# Exploring an antibody interface with a DUF4250 protein

A leucine, flanked by a proline and a second leucine, sits in a short, greasy loop of our target, a DUF4250 domain-containing protein from Mycoplasmatota. The binder is an antibody Fv.

Target sequence: MSTLLKMDPHIVLSLVNTKLRDRGKSLDGVCEELGVDKHLIDAFLGEIGYHYDPLLNRYAASPSPSR

Starting design: VH: QVQLQESGPGLVKPSETLSLTCSVSGGSISGYHWTWIRQPPGKGLEWVGYIHGDGQTNYNPSLKSRITISVAPSKNHFSLELTSMTAADTAVYYCARAYFPGNSGIDYWGQGTLVTVSS VL: DIVMTQSPVSLPVTPGEPASISCNSSQSPLLSDDSIRRDWYLQKPGQSPKLMIYLISKRAFGVPDRFSGSGSGTDFTLKISRVEAEDVGVYYCMQVVPGTLTFGPGTRVDIK

A model of the two together, with the target as the first chain:
């Protein structure tokens, strides 16, 4: 498992969002660069209430999906 | 359950400002994109813009200079102002909730309110 | 600017037969599919639109399994395996990219 997912989730959040802000970065590209599975990072950041928002192109604080 | 209801004038004179409010009940305003969508009679849907519950906005570029969308979290309302109205702005205006992370999309829509621009 | 097109504009259908609606986006191919959200909405006569398919292929809550979605690149498709009378209305594709929501022009589905 990537050492990234052993860090503080808020540090990972900041890192991922900084990478997404860079020119030409997609979520797939950032996950590839960081060597992490997208689904695992979604779950990891979801535990602190952050979810990927394609309209903002970042992980944003938002309510968990219904149910 | 979440319910949305548009309110505002049904008739606006040319060059005046449209002011609409959407009341949100049955849910928190936080964390969602609160969205305005319009539909001219007999035509398709056009996105006007949104405000995220944290205050961030994005507007349709073709309307951007005329749009202000705002949120009043304490009242669970969000609003649209559209300036310099013309006949081309006659439409049914919908407010809607959107949540694009995950499985919801634009999942709750108001019933729509017809706004007519007439002299 | 993103231009969305839909085909056909009008689709007369016979109940029990399949139907297919296509949507095309003029977006740059440099955006990855994971940065793009693509949905389908149905507006039945006299009603507000309702979400049918999200993320290209996933059915929204309560949507019957006769509805399916697929897509690749700039094209995505909604299919109804066996059309029912209650499926009539206007189907809109919709795309989300950073900063922008865009609806297609709509496909009217009606009973022959």
């Amino acid at each position: 498992m990537s050492t990234l997912l052993k860090m503080d989730p808020h540090i990972v959040l900041s890192l991922v969002n900084t990478k997404l802000r860079d020119r030409g970065k997609s979520l797939d590209g950032v996950c590839e660069e960081l060597g992490v599975d997208k689904h695992l990072i979604d779950a990891f950041l979801g535990e602190i209430g952050y979810h990927y928002d394609p309209l903002l192109n970042r992980y944003a604080a938002s309510p968990s999906p219904s149910r | 359950q979440v319910q949305l209801q548009e309110s505002g004038p049904g008739l606006v004179k040319p060059s005046e400002t449209l002011s609409l409010t959407c009341s949100v009940s049955g849910g928190s305003i936080s964390g969602y994109h609160w969205t305005w969508i319009r539909q001219p009679p007999g035509k398709g849907l056009e996105w006007v813009g949104y405000i995220h519950g944290d205050g961030q906005t994005n507007y349709n570029p073709s309307l951007k200079s005329r749009i202000t969308i705002s949120v009043a979290p304490s009242k669970n309302h969000f609003s649209l102002e559209l300036t310099s109205m013309t006949a081309a702005d006659t439409a049914v205006y919908y407010c809607a909730r959107a949540y694009f992370p995950g499985n919801s999309g634009i999942d709750y829509w108001g019933q729509g309110t017809l706004v007519t621009v007439s002299s | 600017d993103i231009v969305m097109t839909q085909s056909p504009v009008s689709l007369p259908v016979t109940p029990g037969e399949p139907a297919s609606i296509s949507c095309n986006s003029s977006q740059s191919p440099l955006l990855s599919d994971d940065s793009i959200r693509r949905d389908w909405y149905l507006q039945k006569p006299g009603q507000s639109p309702k979400l049918m398919i999200y993320l290209i292929s996933k059915r929204a809550f309560g949507v019957p399994d006769r509805f399916s979605g697929s897509g690749s690149g700039t094209d995505f498709t909604l299919k109804i395996s066996r059309v029912e009378a209650e499926d009539v209305g206007v189907y809109y594709c919709m795309q989300v990219v950073p900063g922008t929501l865009t609806f297609g022009p709509g496909t009217r589905v009606d009973i022959k």

All structures here are computed, so every effect on binding is a prediction, not a measurement. Antibody residues are marked heavy or light and numbered sequentially along each chain.

## Heavy H33S + heavy P101S + light V97A

The starting design has no reliable pose, so its contacts are unknown. How does predicted binding weather these substitutions in CDR-H1, CDR-H3 and CDR-L3? It improves, and this mutant becomes the incumbent, the design that subsequent mutants build on.

Heavy S33 hydrogen-bonds to target D53 and heavy S101 to target S62, while light A97 grazes target P54 and L55. Small hydroxyl groups plausibly suit these polar partners, though no substitution is tested alone.

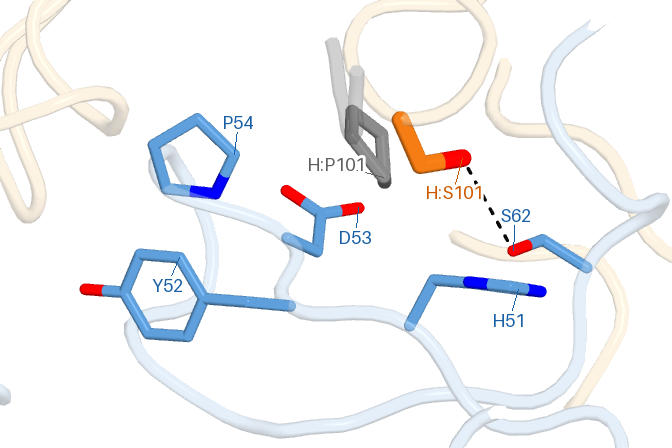
Heavy P101S near target D53, P54 and S62, with the old side chain gray, the new one orange and the target blue. Throughout, dashed lines are the polar contacts of just the one model drawn; some don't hold up in repeat predictions, and the text doesn't count them.

## Heavy Y50W + heavy N58T + heavy G102P

Heavy Y50 hydrogen-bonds to target D53 and lies against L55 and L56. Heavy N58 bonds to target L55's backbone, and heavy G102 brushes target P65. If the incumbent acquires this trio, which way does binding move? Sharply downward, most likely.

No dependable pose remains. Tryptophan lacks tyrosine's hydroxyl, one possible cause.

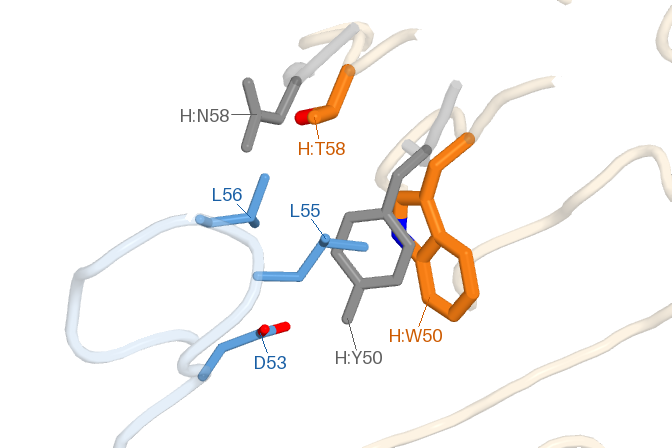
Heavy Y50W + heavy N58T beside target D53, L55 and L56.

## Heavy S33K + heavy Q56E + heavy N103W

Heavy S33 bonds to target D53, heavy Q56 rests on target L56 and R58, and heavy N103 skims target P65. How does this mutant compare with the incumbent? It probably underperforms badly.

Its placement is uncertain. Lysine complements aspartate's charge, but may be too long for serine's spot.

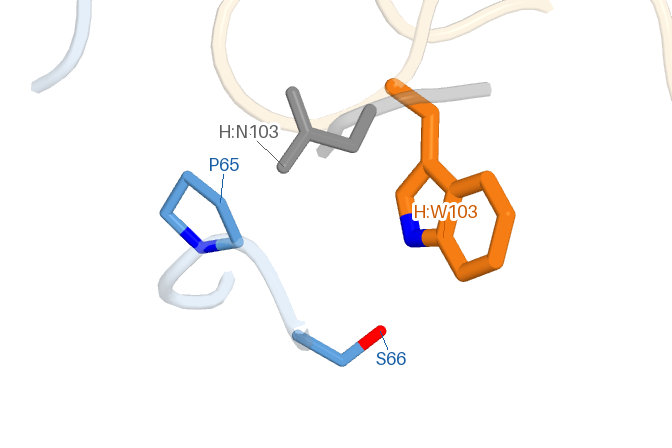
Heavy N103W overlaid on the incumbent's pose, near target P65 and S66.

## Heavy S33D + light D33N + light G99S + light L101K

Besides replacing the serine bonded to target D53, this mutant alters light D33 beside target D28, light G99, backbone-bonded to target P54, and light L101 against target L55. Is predicted binding lower or higher? Much lower.

The model settles on no arrangement. An acid facing target D53 and a charge facing L55 could outweigh any relief of repulsion at D28.

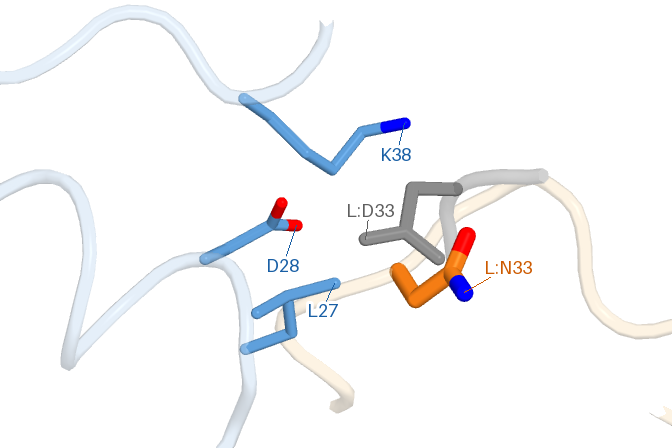
Light D33N overlaid on the incumbent's pose, near target L27, D28 and K38.

## Light V96A

Light V96, in CDR-L3, nestles against target P54 and L55. Is alanine an upgrade? No, a large predicted downgrade.

Removing two methyl groups is enough to leave the pose in doubt, suggesting that this hydrophobic contact needs filling.

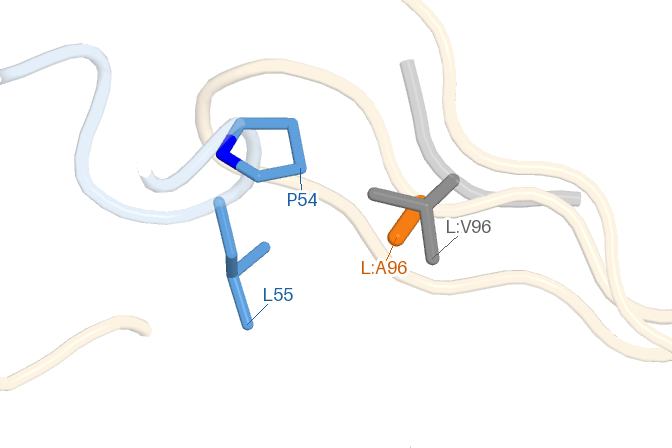
Light V96A beside target P54 and L55.

## Light V96Y

Does binding survive intact when tyrosine replaces that valine against target P54 and L55? No, it is predicted to weaken greatly.

Again no convincing complex emerges. With alanine apparently too small and tyrosine too bulky or polar, the space seems roughly valine-sized.

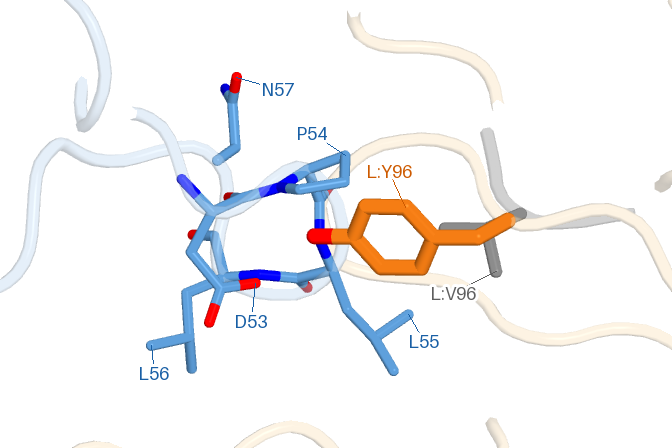
Light V96Y overlaid on the incumbent's pose, along target D53 through N57.

## Heavy N58S

Heavy N58, in CDR-H2, hydrogen-bonds to target L55's backbone. With serine there, where would binding go? Strongly upward, most likely, making this mutant the incumbent.

Heavy S58 gives up the bond and only brushes target L55 and L56. Elsewhere, light R37 meets target P54 and heavy H52 leaves target L56. A shorter side chain may let the loop settle better, but the contacts do not clearly explain the gain.

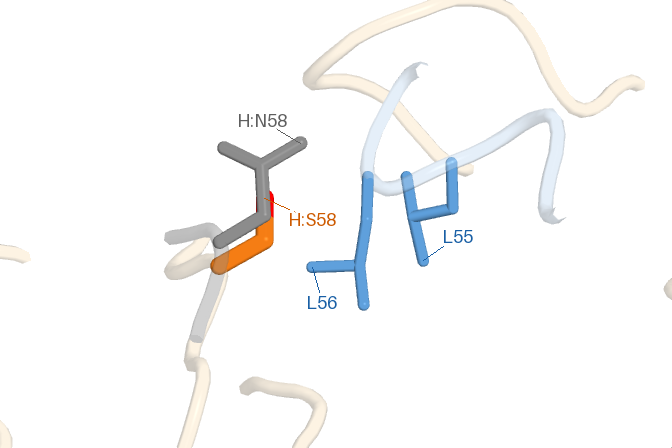
Heavy N58S beside target L55 and L56.

## Light L101E

Light L101, in CDR-L3, presses against target L55. How does glutamate measure up? It probably falls far short of the incumbent.

The pose becomes unreliable, likely because burying a charge against leucine strips away water without supplying a partner.

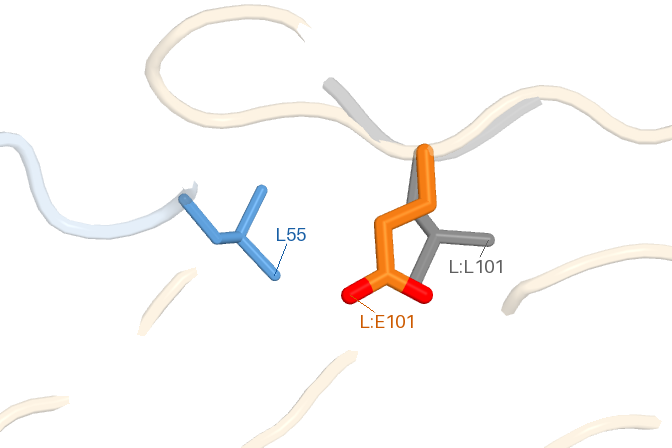
Light L101E overlaid on the incumbent's pose, beside target L55.

## Heavy G31D + heavy D54E + light A97P

Heavy G31 skims target A61 through P63, heavy D54 forms a salt bridge with target R58, and light A97 grazes target P54 and L55. Does modelled binding rise or fall? It falls steeply.

There is no trustworthy pose. Glutamate's extra length might misalign the bridge, or proline might distort CDR-L3.

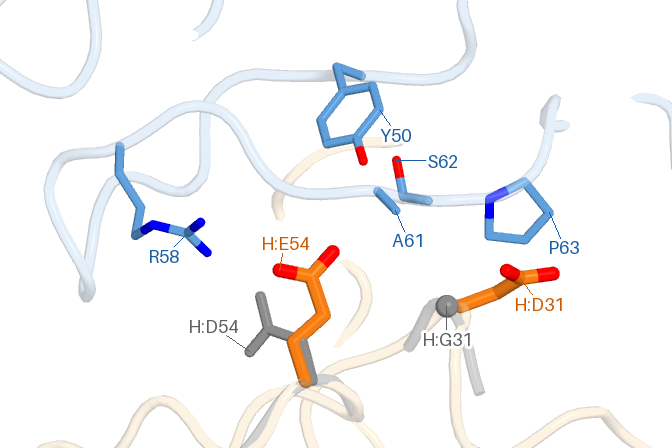
Heavy G31D + heavy D54E overlaid on the incumbent's pose, near target R58 and A61 through P63.

## Heavy G31Y + heavy Q56Y + heavy Y99N + light P98W

Heavy G31 lies lightly along target A61 through P63, heavy Q56 contacts target R58, heavy Y99 bonds to target P63's backbone, and light P98 meets target N57. Is this set an upgrade? No, a major downgrade in the prediction.

With the docking unresolved, blame is hard to assign, though asparagine may lack heavy Y99's reach.

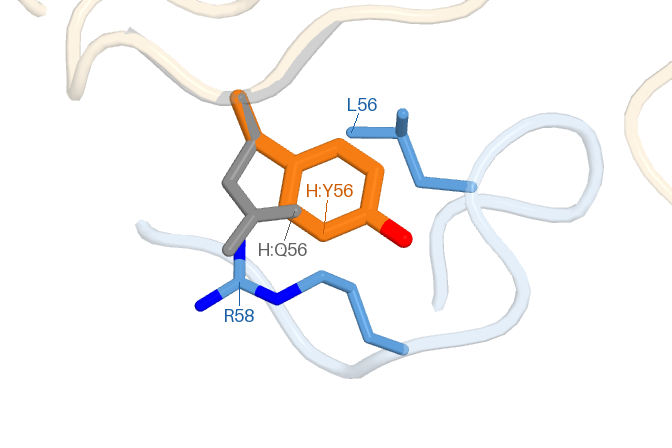
Heavy Q56Y overlaid on the incumbent's pose, near target L56 and R58.

## Heavy Y99V + light S32N + light S35K + light V96F

Heavy Y99 holds target P63's backbone and light V96 covers target P54 and L55. Light S32 grazes target D28, and light S35 target Y52 and P54. Does binding come through intact? No, it is expected to weaken severely.

No clear binding mode appears. Phenylalanine may crowd the valine's space, while heavy V99 has no hydrogen-bonding side chain.

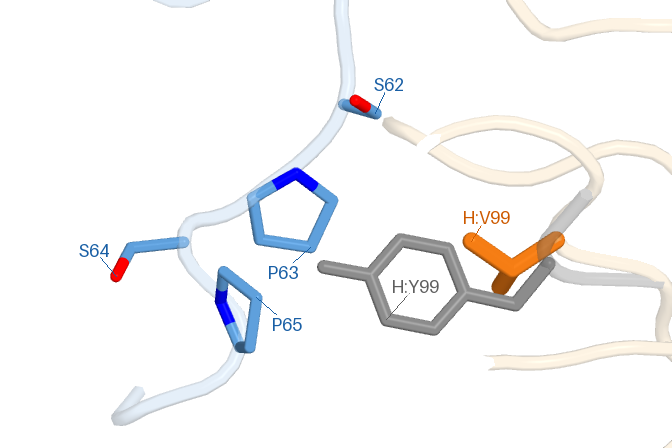
Heavy Y99V overlaid on the incumbent's pose, along target S62 through P65.

## Heavy H52M + heavy D54Y + heavy Y99V

Heavy H52 sits against target A60 and A61, bonding to the latter's backbone. Heavy D54 pairs with target R58, and heavy Y99 bonds to target P63. Were all three replaced, which way would binding move? Far downward, most likely.

The antibody cannot be placed confidently, perhaps because three polar anchors change at once.

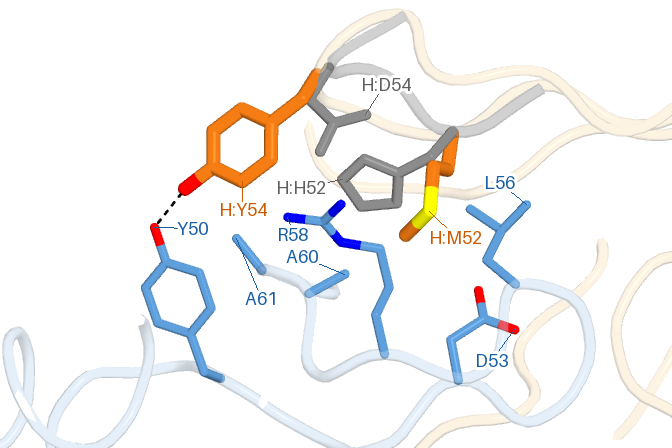
Heavy H52M + heavy D54Y near target R58, A60 and A61.

## Heavy G31R + heavy F100V + light R37D

Heavy G31 brushes target A61 through P63, while heavy F100 and light R37 both lean on target P54. How does this mutant fare against the incumbent? Probably much worse.

Its orientation is undetermined. Shrinking one of the proline's neighbors and reversing the other's charge may unsettle that patch.

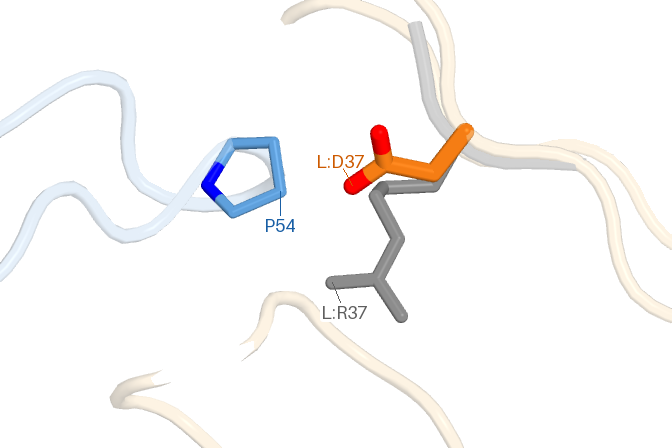
Light R37D overlaid on the incumbent's pose, beside target P54.

## Heavy G31Y + heavy G102S + light S32G + light Y54L

Heavy G31 skims target A61 through P63, and light S32 target D28. Heavy G102 and the framework's light Y54 have no lasting target contact. Is predicted binding lower or higher? Higher, and this mutant becomes the incumbent.

Heavy Y31 lies against target A61 and P63, heavy S102 grazes target P65, and neither new light residue engages steadily. Heavy N103 gains a bond to target S66's backbone, while heavy S101 loses its bond to target S62 and light R37 leaves target P54. A ring against proline plausibly helps, but heavy G31Y also appears in an earlier losing mutant and cannot take sole credit.

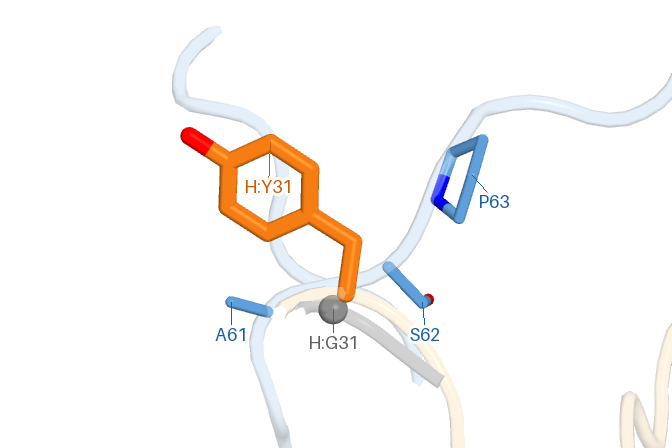
Heavy G31Y beside target A61, S62 and P63.

## Heavy Y50N

Heavy Y50, in CDR-H2, bonds to target D53 and spans L55 and L56. Is asparagine an upgrade? No, a steep computed downgrade.

Heavy N50 keeps only the contact with target L55. Heavy H52 trades packing against target A61 for L56, and heavy F100 reaches target L55. Those adjustments apparently cannot replace tyrosine's ring and hydroxyl.

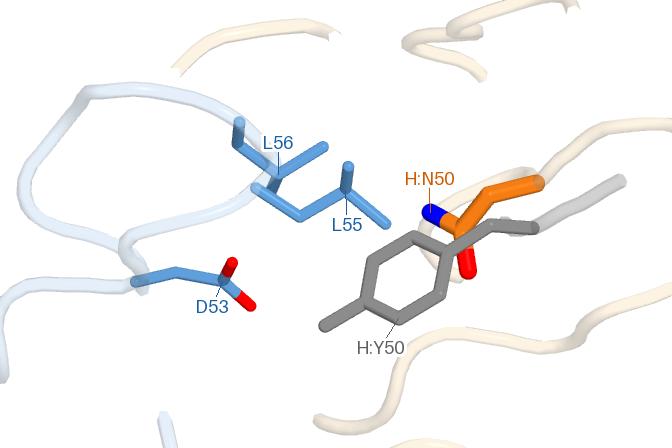
Heavy Y50N beside target D53, L55 and L56.

## Heavy Y31L + heavy F100I + light D33S + light T100I

Heavy Y31 covers target A61 and P63, and heavy F100 target P54. Light D33 sits near the like-charged target D28, and light T100 grazes target L55. Does binding hold up? No, it is predicted to drop sharply.

The new aliphatic residues keep the same partners, and light S33 disengages. Heavy Q56 gains contact with target L56, heavy S58 bonds to target L55's backbone, and heavy S101 meets target D53, but heavy S33 loses its bond to that aspartate. This loss, or the two missing rings, may be responsible.

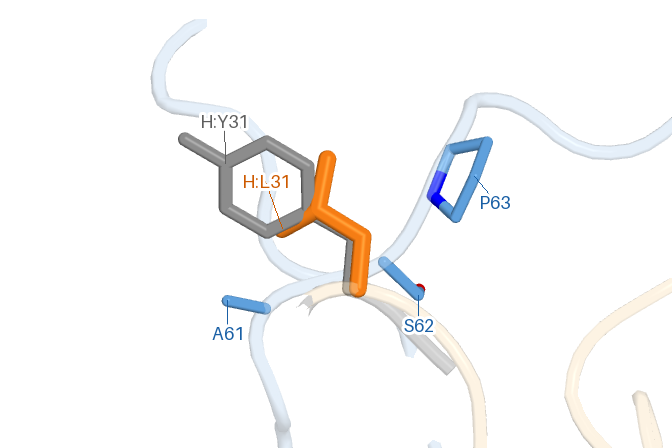
Heavy Y31L beside target A61, S62 and P63.

## What this target wants

The best design, predicted to bind far better than the start, carries heavy G31Y + H33S + N58S + P101S + G102S and light S32G + Y54L + V97A.

Final design: VH: QVQLQESGPGLVKPSETLSLTCSVSGGSISYYSWTWIRQPPGKGLEWVGYIHGDGQTSYNPSLKSRITISVAPSKNHFSLELTSMTAADTAVYYCARAYFSSNSGIDYWGQGTLVTVSS VL: DIVMTQSPVSLPVTPGEPASISCNSSQSPLLGDDSIRRDWYLQKPGQSPKLMILLISKRAFGVPDRFSGSGSGTDFTLKISRVEAEDVGVYYCMQVAPGTLTFGPGTRVDIK

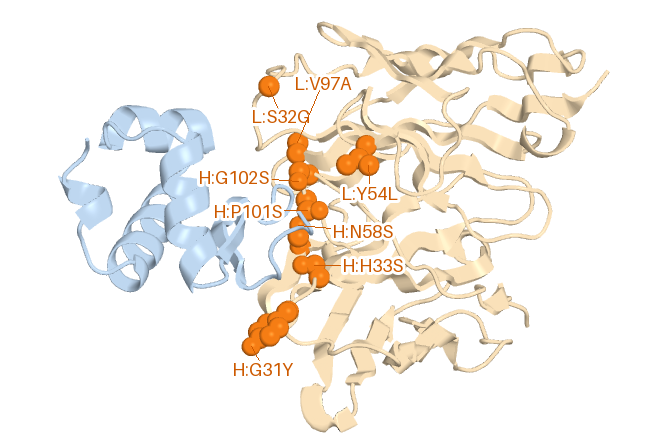
The final complex, with the target pale blue, the binder pale orange and side chains that differ from the start as orange spheres.

The predictions favor a hydrophobic cradle for target L55, the loop's central leucine, and its neighbor P54, built from heavy W47, Y50 and F100 and light V96 and L101. Single substitutions give the firmest guidance: keep heavy Y50 aromatic and hydrogen-bonding, light V96 valine-sized, light L101 nonpolar and heavy S58 small.

Around that core, the models favor hydroxyls from heavy S33 and Y50 for target D53, and acids at heavy D54 and light D34 for target R58 and K38, respectively. Heavy H52, Y99 and N103 bond to the target backbone from A61 to S66, while the rings of heavy Y31 and Y32 cover target P63. These preferences rest mostly on combined substitutions or modelled contacts alone.

The predictions argue against charges facing target L55 and against resizing light V96. More tentatively, they discourage charged residues at heavy position 33 and stripping the rings from CDR-H3.